The starting design was a 112-residue nanobody set against KaiB, a bacterial circadian clock protein.

Target sequence: MEDKGTSIRYVLKLCIIGITPRAKQAIVKIRELCDEHLRDCYELEIVDLAQFPEMAIGEQIIATPTLIKKLPLPSRRFIGDMSHIEHILRGLDIKR

Starting nanobody: EVQLVESGGGLVQAGGSLRLSCVASGIRRRSTYLAWYRQPPGNERDWVATIYYGEIRYADSVKGRFTVSRDNAKNTLYLQMNSLEPEDTATYYCWDARYDIWGQGTLVTVSS

Predicted starting complex, target first:
């Protein structure tokens, strides 16, 4: 009935500055988390703010890496190297 | 399994043009952030241009001369390089942010 390809429920943005080892680790960890726990129900955007500095202001990014859950509302953000997987899962409100 | 392959490099005279291609394969999820970098001989890899969804940014040194475009049906990113200068001589790489992968590079040599 509701099966029309509207499976995307999470919109996430990972902000980095430069392709550093810390940024690479964050990309890998978040991609793996999303694939394991959200499967096909997410969109993950990755942006290097070195090339889009106005987005840092608009998103109020004060440190990187930063993961922002844009959807579902309310918005949430997580700062750091993304090593605290349980904290992130809890903040994303992911049922287990 | 996800792989990027650059092509289109070669030897060109100053003032000339080249078009580079970056073909992605093994993609399950289309990336929204793709970039061109270049590594001049004996130097570190420098950012050239990025496409993020439909927004494009260029390094100051190439702005007005280089154009990025994308063909989603072919999973191909392009770099049109016009008015080439000897300082553009480098190996050009594409980068896919979602998978954190690079292509093998394609060499561009601009002679005076």
């Amino acid at each position: 009935m509701e099966d029309k390809g509207t499976s995307i429920r999470y919109v996430l943005k990972l902000c980095i500055i430069g392709i550093t080892p810390r940024a690479k680790q964050a990309i890998v960890k978040i991609r793996e988390l999303c694939d394991e726990h959200l499967r096909d129900c997410y969109e993950l955007e990755i942006v290097d703010l070195a090339q889009f500095p106005e987005m840092a202001i608009g998103e109020q990014i004060i440190a990187t890496p930063t993961l922002i859950k844009k959807l579902p509302l309310p918005s949430r953000r997580f700062i750091g190297d993304m090593s605290h997987i349980e904290h992130i899962l809890r903040g994303l409100d992911i049922k287990r | 399994e996800v792989q990027l392959v650059e092509s289109g490099g070669g030897l060109v005279q100053a003032g000339g043009s080249l078009r580079l291609s970056c073909v992605a394969s093994g993609i399950r999820r289309r990336s929204t952030y793709l970039a061109w970098y270049r590594q001049p001989p004996g130097n570190e890899r420098d950012w050239v241009a990025t496409i993020y969804y439909g927004e494009i940014r260029y390094a100051d040194s190439v702005k007005g001369r280089f154009t990025v475009s994308r063909d989603n049906a072919k999973n191909t990113l392009y770099l049109q390089m016009n008015s080439l200068e000897p300082e553009d001589t480098a190996t050009y790489y594409c980068w896919d942010a979602r998978y954190d992968i690079w292509g093998q590079g394609t060499l561009v040599t601009v002679s005076s």

All structures and binding effects here were computed, not measured experimentally. Residues are numbered sequentially along each chain, without an antibody numbering scheme, and mutations always refer to the binder.

The nanobody's CDR1 reached from KaiB's acidic D35 and D40 to the strand carrying I46. CDR2 covered the target's E45, F52 and M55, while CDR3 lay against its I19, K24, I27 and R31.

## Design 1

The first design combined Y33Q, Y53W and Y99R. Y33 had rested on KaiB's I46, V47, D48 and F52 and hydrogen-bonded to Q51, Y53 had bonded to E45, and Y99 had grazed R31. The predicted effect on binding was strongly detrimental. The pose shifted: Q33 bonded only to the target's I46 backbone, W53 still bonded to E45, and R99 found no stable partner. Losing the broad ring at position 33 may have unseated the binder.

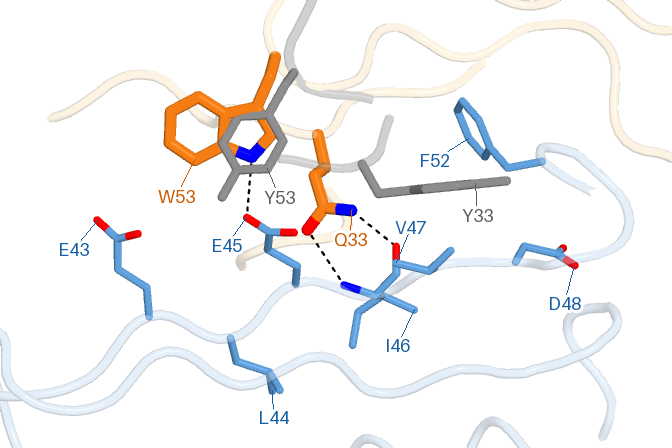
Y33Q and Y53W near KaiB's E45, I46 and F52, with old side chains gray, new ones orange and target residues blue. Throughout, dashed lines are the polar contacts of just the one model drawn; the text goes by what most predictions agree on, which may be fewer bonds.

## Design 2

Next came Y53G, R57F and D100S. Y53 had bonded to KaiB's E45, while R57 and D100 had formed salt bridges with its E54 and K24. With these mutations, predicted affinity fell sharply, and no reliable pose emerged. Removing three polar anchors together was a plausible cause.

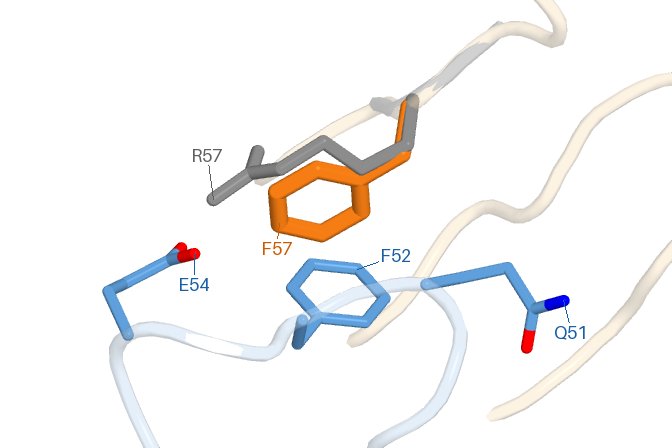
R57F, overlaid on the earlier pose, near KaiB's Q51, F52 and E54.

## Design 3

Y33D, T50Q and Y52F changed three residues that touched KaiB's F52; Y52 had also hydrogen-bonded to E45. In this binder, they greatly reduced predicted binding. The complex could not be modelled with confidence. Aspartate may have been unwelcome near the target's D48, and phenylalanine lacked the hydroxyl for bonding to E45.

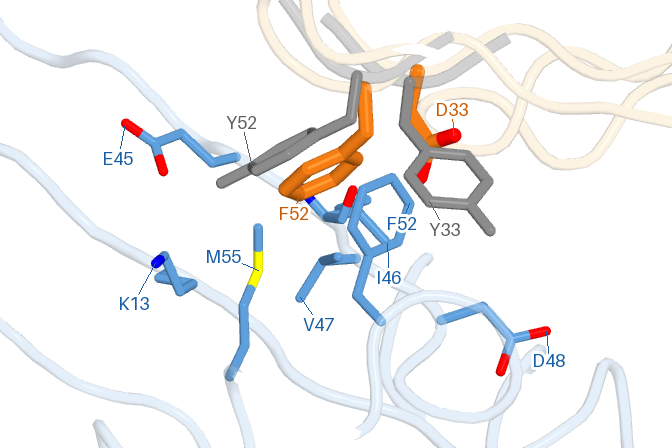
Y52F and Y33D, overlaid on the earlier pose, near KaiB's E45, D48 and F52.

## Design 4

This design carried R29I, Y33R and Y53N. R29 had held KaiB's R39, D40 and Y42, Y33 had covered I46 through D48, and Y53 had bonded to E45. Swapped into the running best, they severely impaired predicted binding. In a shifted pose, R33 paired with the target's E45 and touched F52, but I29 and N53 made no lasting contact. One new salt bridge apparently could not replace the lost anchors.

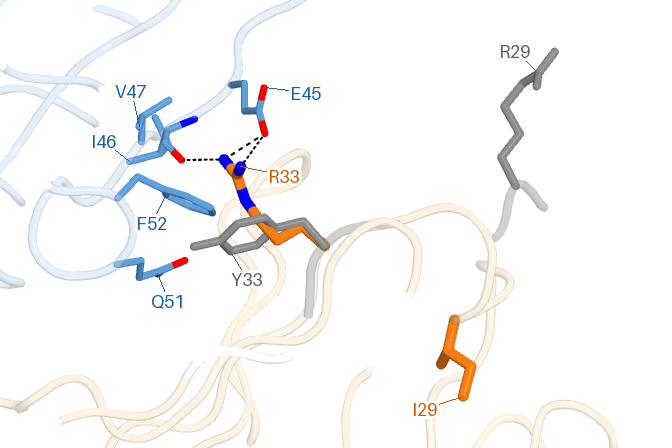
Y33R and R29I, with the old binder overlaid on the new pose, near KaiB's E45, I46 and F52.

## Design 5

Y33I, Y52M and R98W replaced the two tyrosines on KaiB's F52 and an arginine bonded to its R31 and L44. Their computed effect was highly unfavorable, and the pose was uncertain. Isoleucine and methionine preserved hydrophobicity, but probably could not reproduce the tyrosines' flat packing and hydrogen bonds.

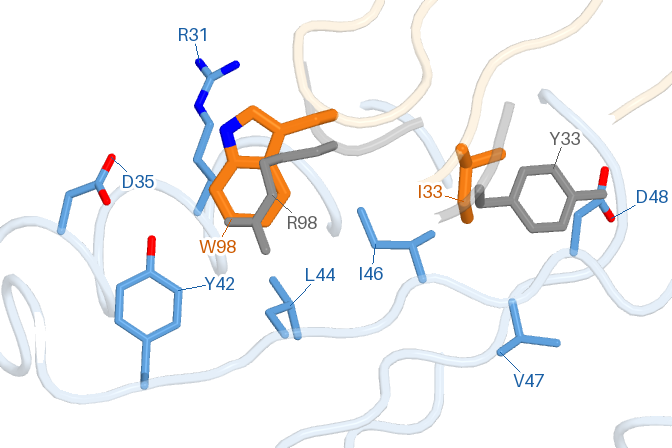
R98W and Y33I near KaiB's R31, L44 and I46.

## Design 6

Here the mutations were R57K, A97L and R98Y. R57 had touched KaiB's F52 and paired with E54, A97 had touched I46, and R98 had bonded to R31 and the L44 backbone. Predicted affinity rose, and this became the running best.

K57 preserved the arginine's contacts, and L97 reached the target's I27 as well as I46. Y98 kept the backbone bond to KaiB's R31, packed against R31, L44 and I46, and hydrogen-bonded to Y42. Fuller coverage of this largely hydrophobic patch probably helped, as might removing a positive charge beside R31, though no mutation was tested alone.

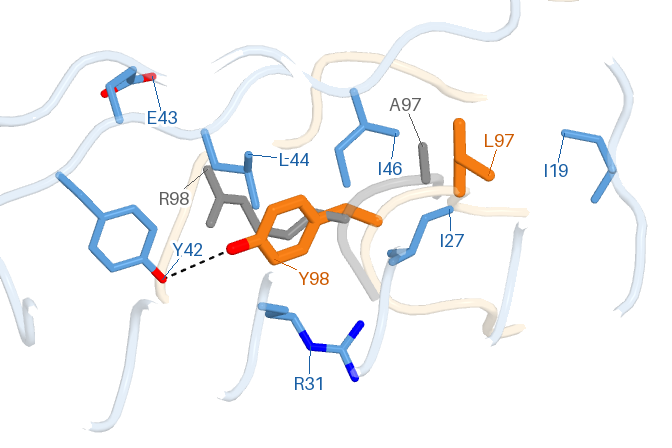
R98Y and A97L among KaiB's I27, R31, Y42, L44 and I46.

## Design 7

Y52G, L97I and D100E followed. Y52 had contacted KaiB's E45, V47, F52 and M55, L97 had lain on I27 and I46, and D100 had paired with K24. The trio reduced predicted binding substantially. G52 only brushed the target's F52, and E100 touched K24 without a salt bridge. These losses probably outweighed the contact I97 added with KaiB's I19.

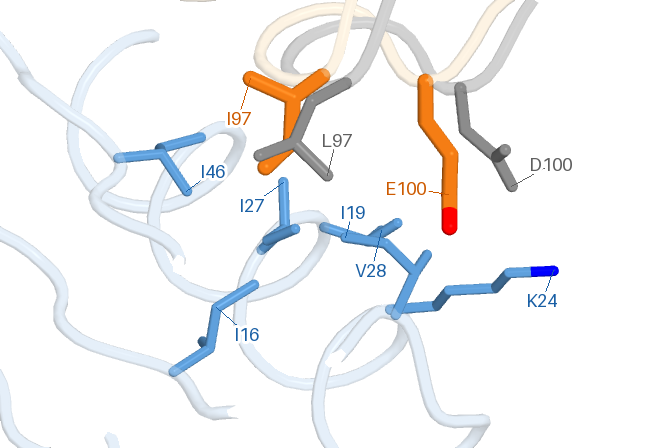
L97I and D100E near KaiB's I19, K24, I27 and I46.

## Design 8

R29K, L97T and Y99F altered residues that had, respectively, bonded to KaiB's Y42 backbone, packed on I27 and I46, and skimmed R31. Introduced into the running best, they badly impaired predicted binding, leaving no dependable pose. Threonine may have been too small and polar for the two isoleucines, and lysine offered fewer hydrogen-bond donors than arginine.

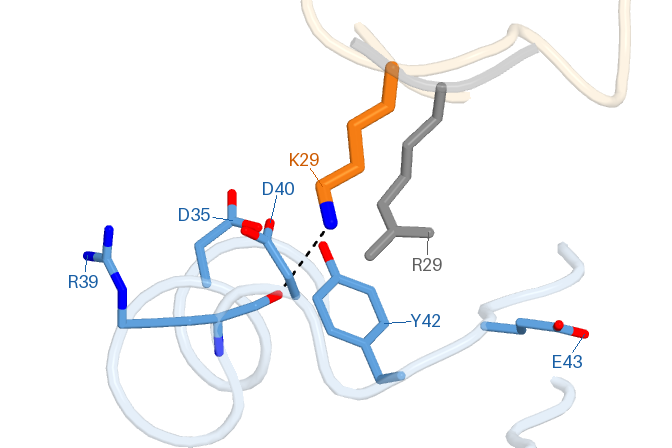
R29K near KaiB's R39, D40 and Y42.

## Design 9

This design made R28Y, K57R and Y98E. R28 had formed salt bridges with KaiB's D35 and D40, K57 had paired with E54, and Y98 had covered R31, L44 and I46. The predicted effect was very detrimental, with no trustworthy pose. Arginine at 57 had been accommodated originally, so the lost salt bridges and the charge placed on a hydrophobic patch were likelier causes.

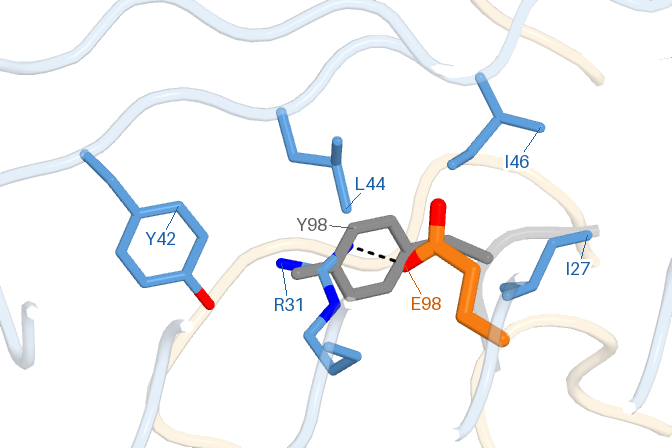
Y98E near KaiB's R31, Y42, L44 and I46.

## Design 10

S31T, Y53R and E55K came next. The binder's S31 had no stable contact, Y53 had rested on KaiB's E45, and E55 had touched F52 and M55 while close to the like-charged E54. Modelled affinity rose, making this the running best.

R53 added a salt bridge to the target's E45, and K55 kept the packing without the repulsion. T31 still had no steady partner. Better charge matching with this acidic surface was the likely explanation, although the individual contributions were not separated.

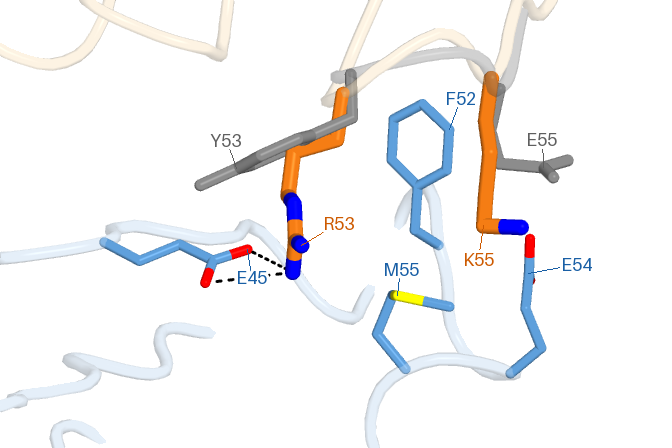
E55K and Y53R near KaiB's E45, F52, E54 and M55.

## Design 11

T50S, Y52F and Y98S each trimmed a side chain. T50 had contacted KaiB's Q51 and F52, Y52 had bonded to E45, and Y98 had covered R31, L44 and I46. In this binder, they greatly weakened predicted binding. S50 kept a hydrogen bond but lost its packing, the new phenylalanine did the reverse, and S98 hardly reached the target. Each loss could have contributed.

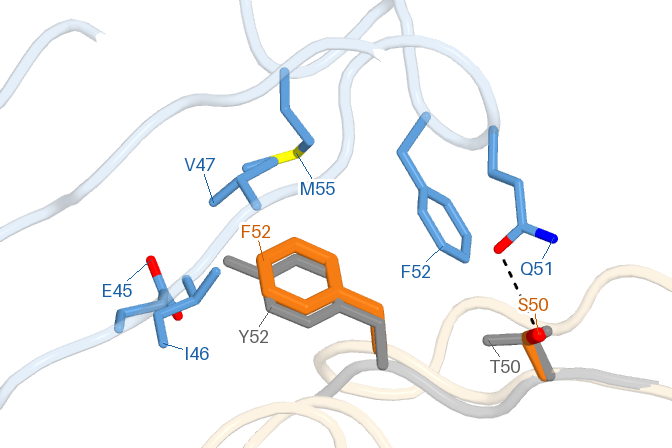
Y52F and T50S near KaiB's E45, Q51 and F52.

## Design 12

R29F, T50N and L97D replaced residues contacting, in turn, KaiB's R39 and Y42, Q51 and F52, and I27 and I46. Swapped into the running best, they sharply impaired computed binding, and the binder could not be placed reliably. Burying aspartate against isoleucines was probably costly, as was losing R29's hydrogen bonds.

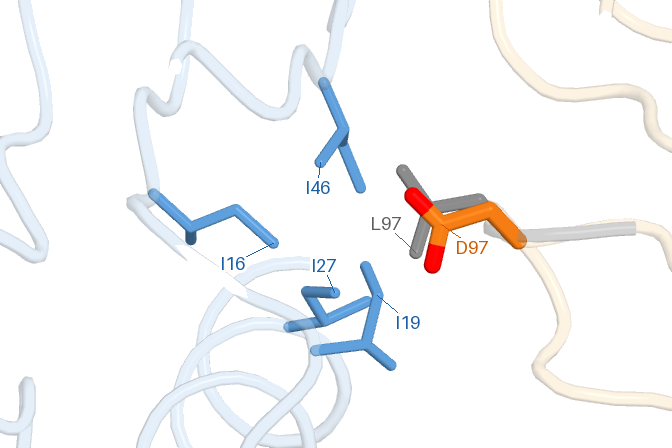
L97D, overlaid on the earlier pose, near KaiB's I19, I27 and I46.

## Design 13

This design combined Y52F, K57M and L97V. Y52 had bonded to KaiB's E45, K57 had paired with E54, and L97 had spanned I27 and I46. The predicted effect was strongly unfavorable, and no convincing pose was found. Giving up polar links to both glutamates while shortening a hydrophobic contact may have been too much.

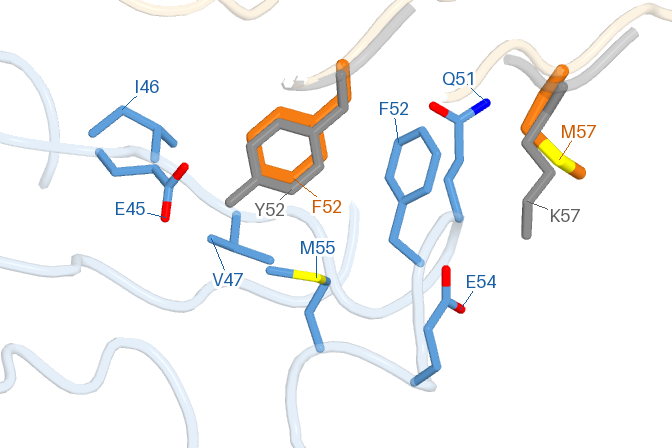
Y52F and K57M near KaiB's E45, F52 and E54.

## Design 14

Y33H, Y52H and D100M changed the tyrosines bonded to KaiB's Q51 and E45, and the aspartate paired with K24. Predicted affinity held roughly steady, and the running best was retained. H33 made only glancing contacts, but H52 preserved the bond to the target's E45 and most of the packing, while M100 lay on K24 and I27. Regained salt bridges from the binder's R28 and R29 may have offset the losses.

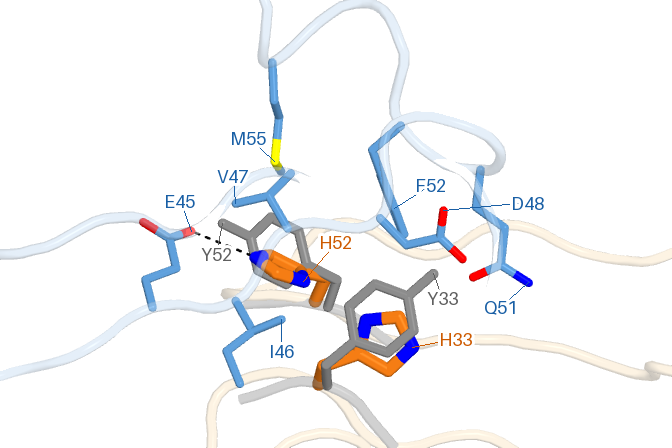
Y52H and Y33H near KaiB's E45, V47, Q51 and F52.

## Design 15

Y33N, K55Q and Y98S were tried together. Y33 had lain on KaiB's V47, D48 and F52, K55 on F52 and M55, and Y98 on R31, L44 and I46. They reduced predicted binding by a wide margin. Q55 remained packed, but N33 and S98 scarcely met the target, suggesting that small polar side chains left both aromatic sites underfilled.

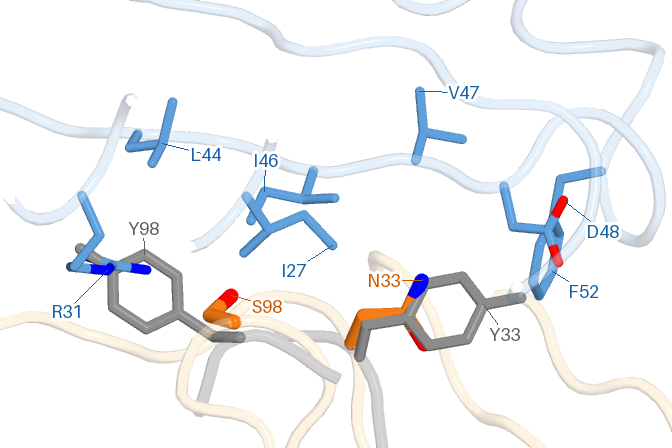
Y98S and Y33N near KaiB's R31, L44, I46 and F52.

## Design 16

The mutations were Y52W, R53N and Y98I. Y52 and R53 had both engaged KaiB's E45, and Y98 had bonded to Y42 while covering L44. Placed in the running best, they greatly impaired predicted binding. W52 still packed but bonded to the target's I46 backbone instead of E45, N53 offered only a hydrogen bond, and I98 missed Y42 and L44. Bulk apparently did not compensate for those specific interactions.

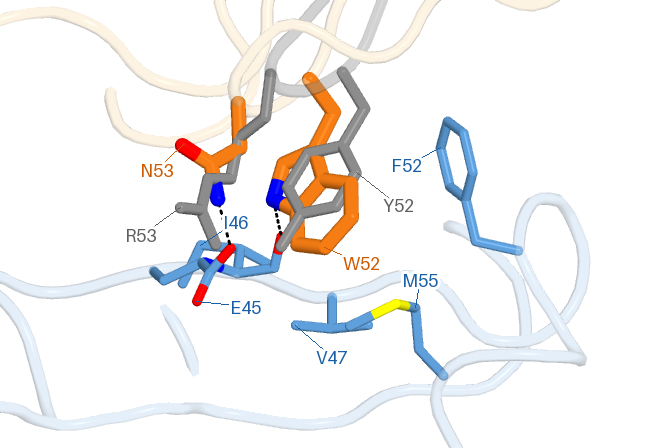
Y52W and R53N near KaiB's E45, I46 and F52.

## What KaiB wants from a binder

Design 10 was the best overall, carrying R57K, A97L and R98Y from design 6 plus S31T, Y53R and E55K. It was predicted to bind far better than the start, with a confidently modelled interface.

Final sequence: EVQLVESGGGLVQAGGSLRLSCVASGIRRRTTYLAWYRQPPGNERDWVATIYRGKIKYADSVKGRFTVSRDNAKNTLYLQMNSLEPEDTATYYCWDLYYDIWGQGTLVTVSS

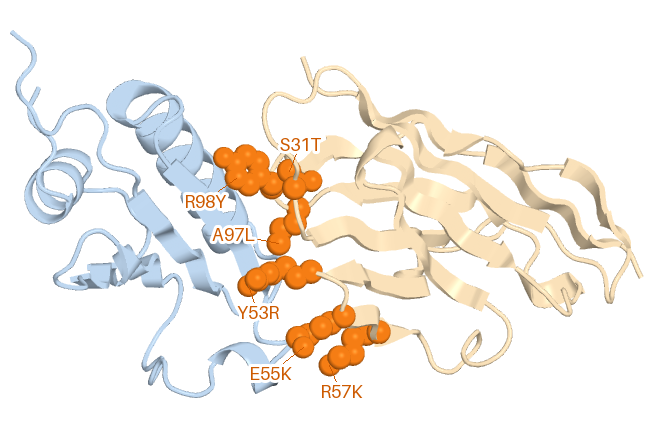
The final complex, with KaiB pale blue, the binder pale orange and side chains changed from the start as orange spheres.

Because mutations came in threes, these preferences remain inferences. The predictions favor aromatic, hydrogen-bonding side chains at binder positions 33 and 52, around KaiB's V47 and F52. Tyrosine served at both, and histidines were tolerated in one combination. They also favor leucine at 97 against the target's I27 and I46, and tyrosine at 98 reaching its Y42 and L44.

Around that core, the models favor positive residues at 53, 55 and 57 near KaiB's E45 and E54. R29 held the target's R39 and Y42, T50 its Q51, and D100 its K24, although methionine at 100 was also tolerated. The predictions argue against shrinking the aromatic anchors to small polar residues, putting charge on the hydrophobic patch, or giving up the hydrogen bond from position 52 to KaiB's E45.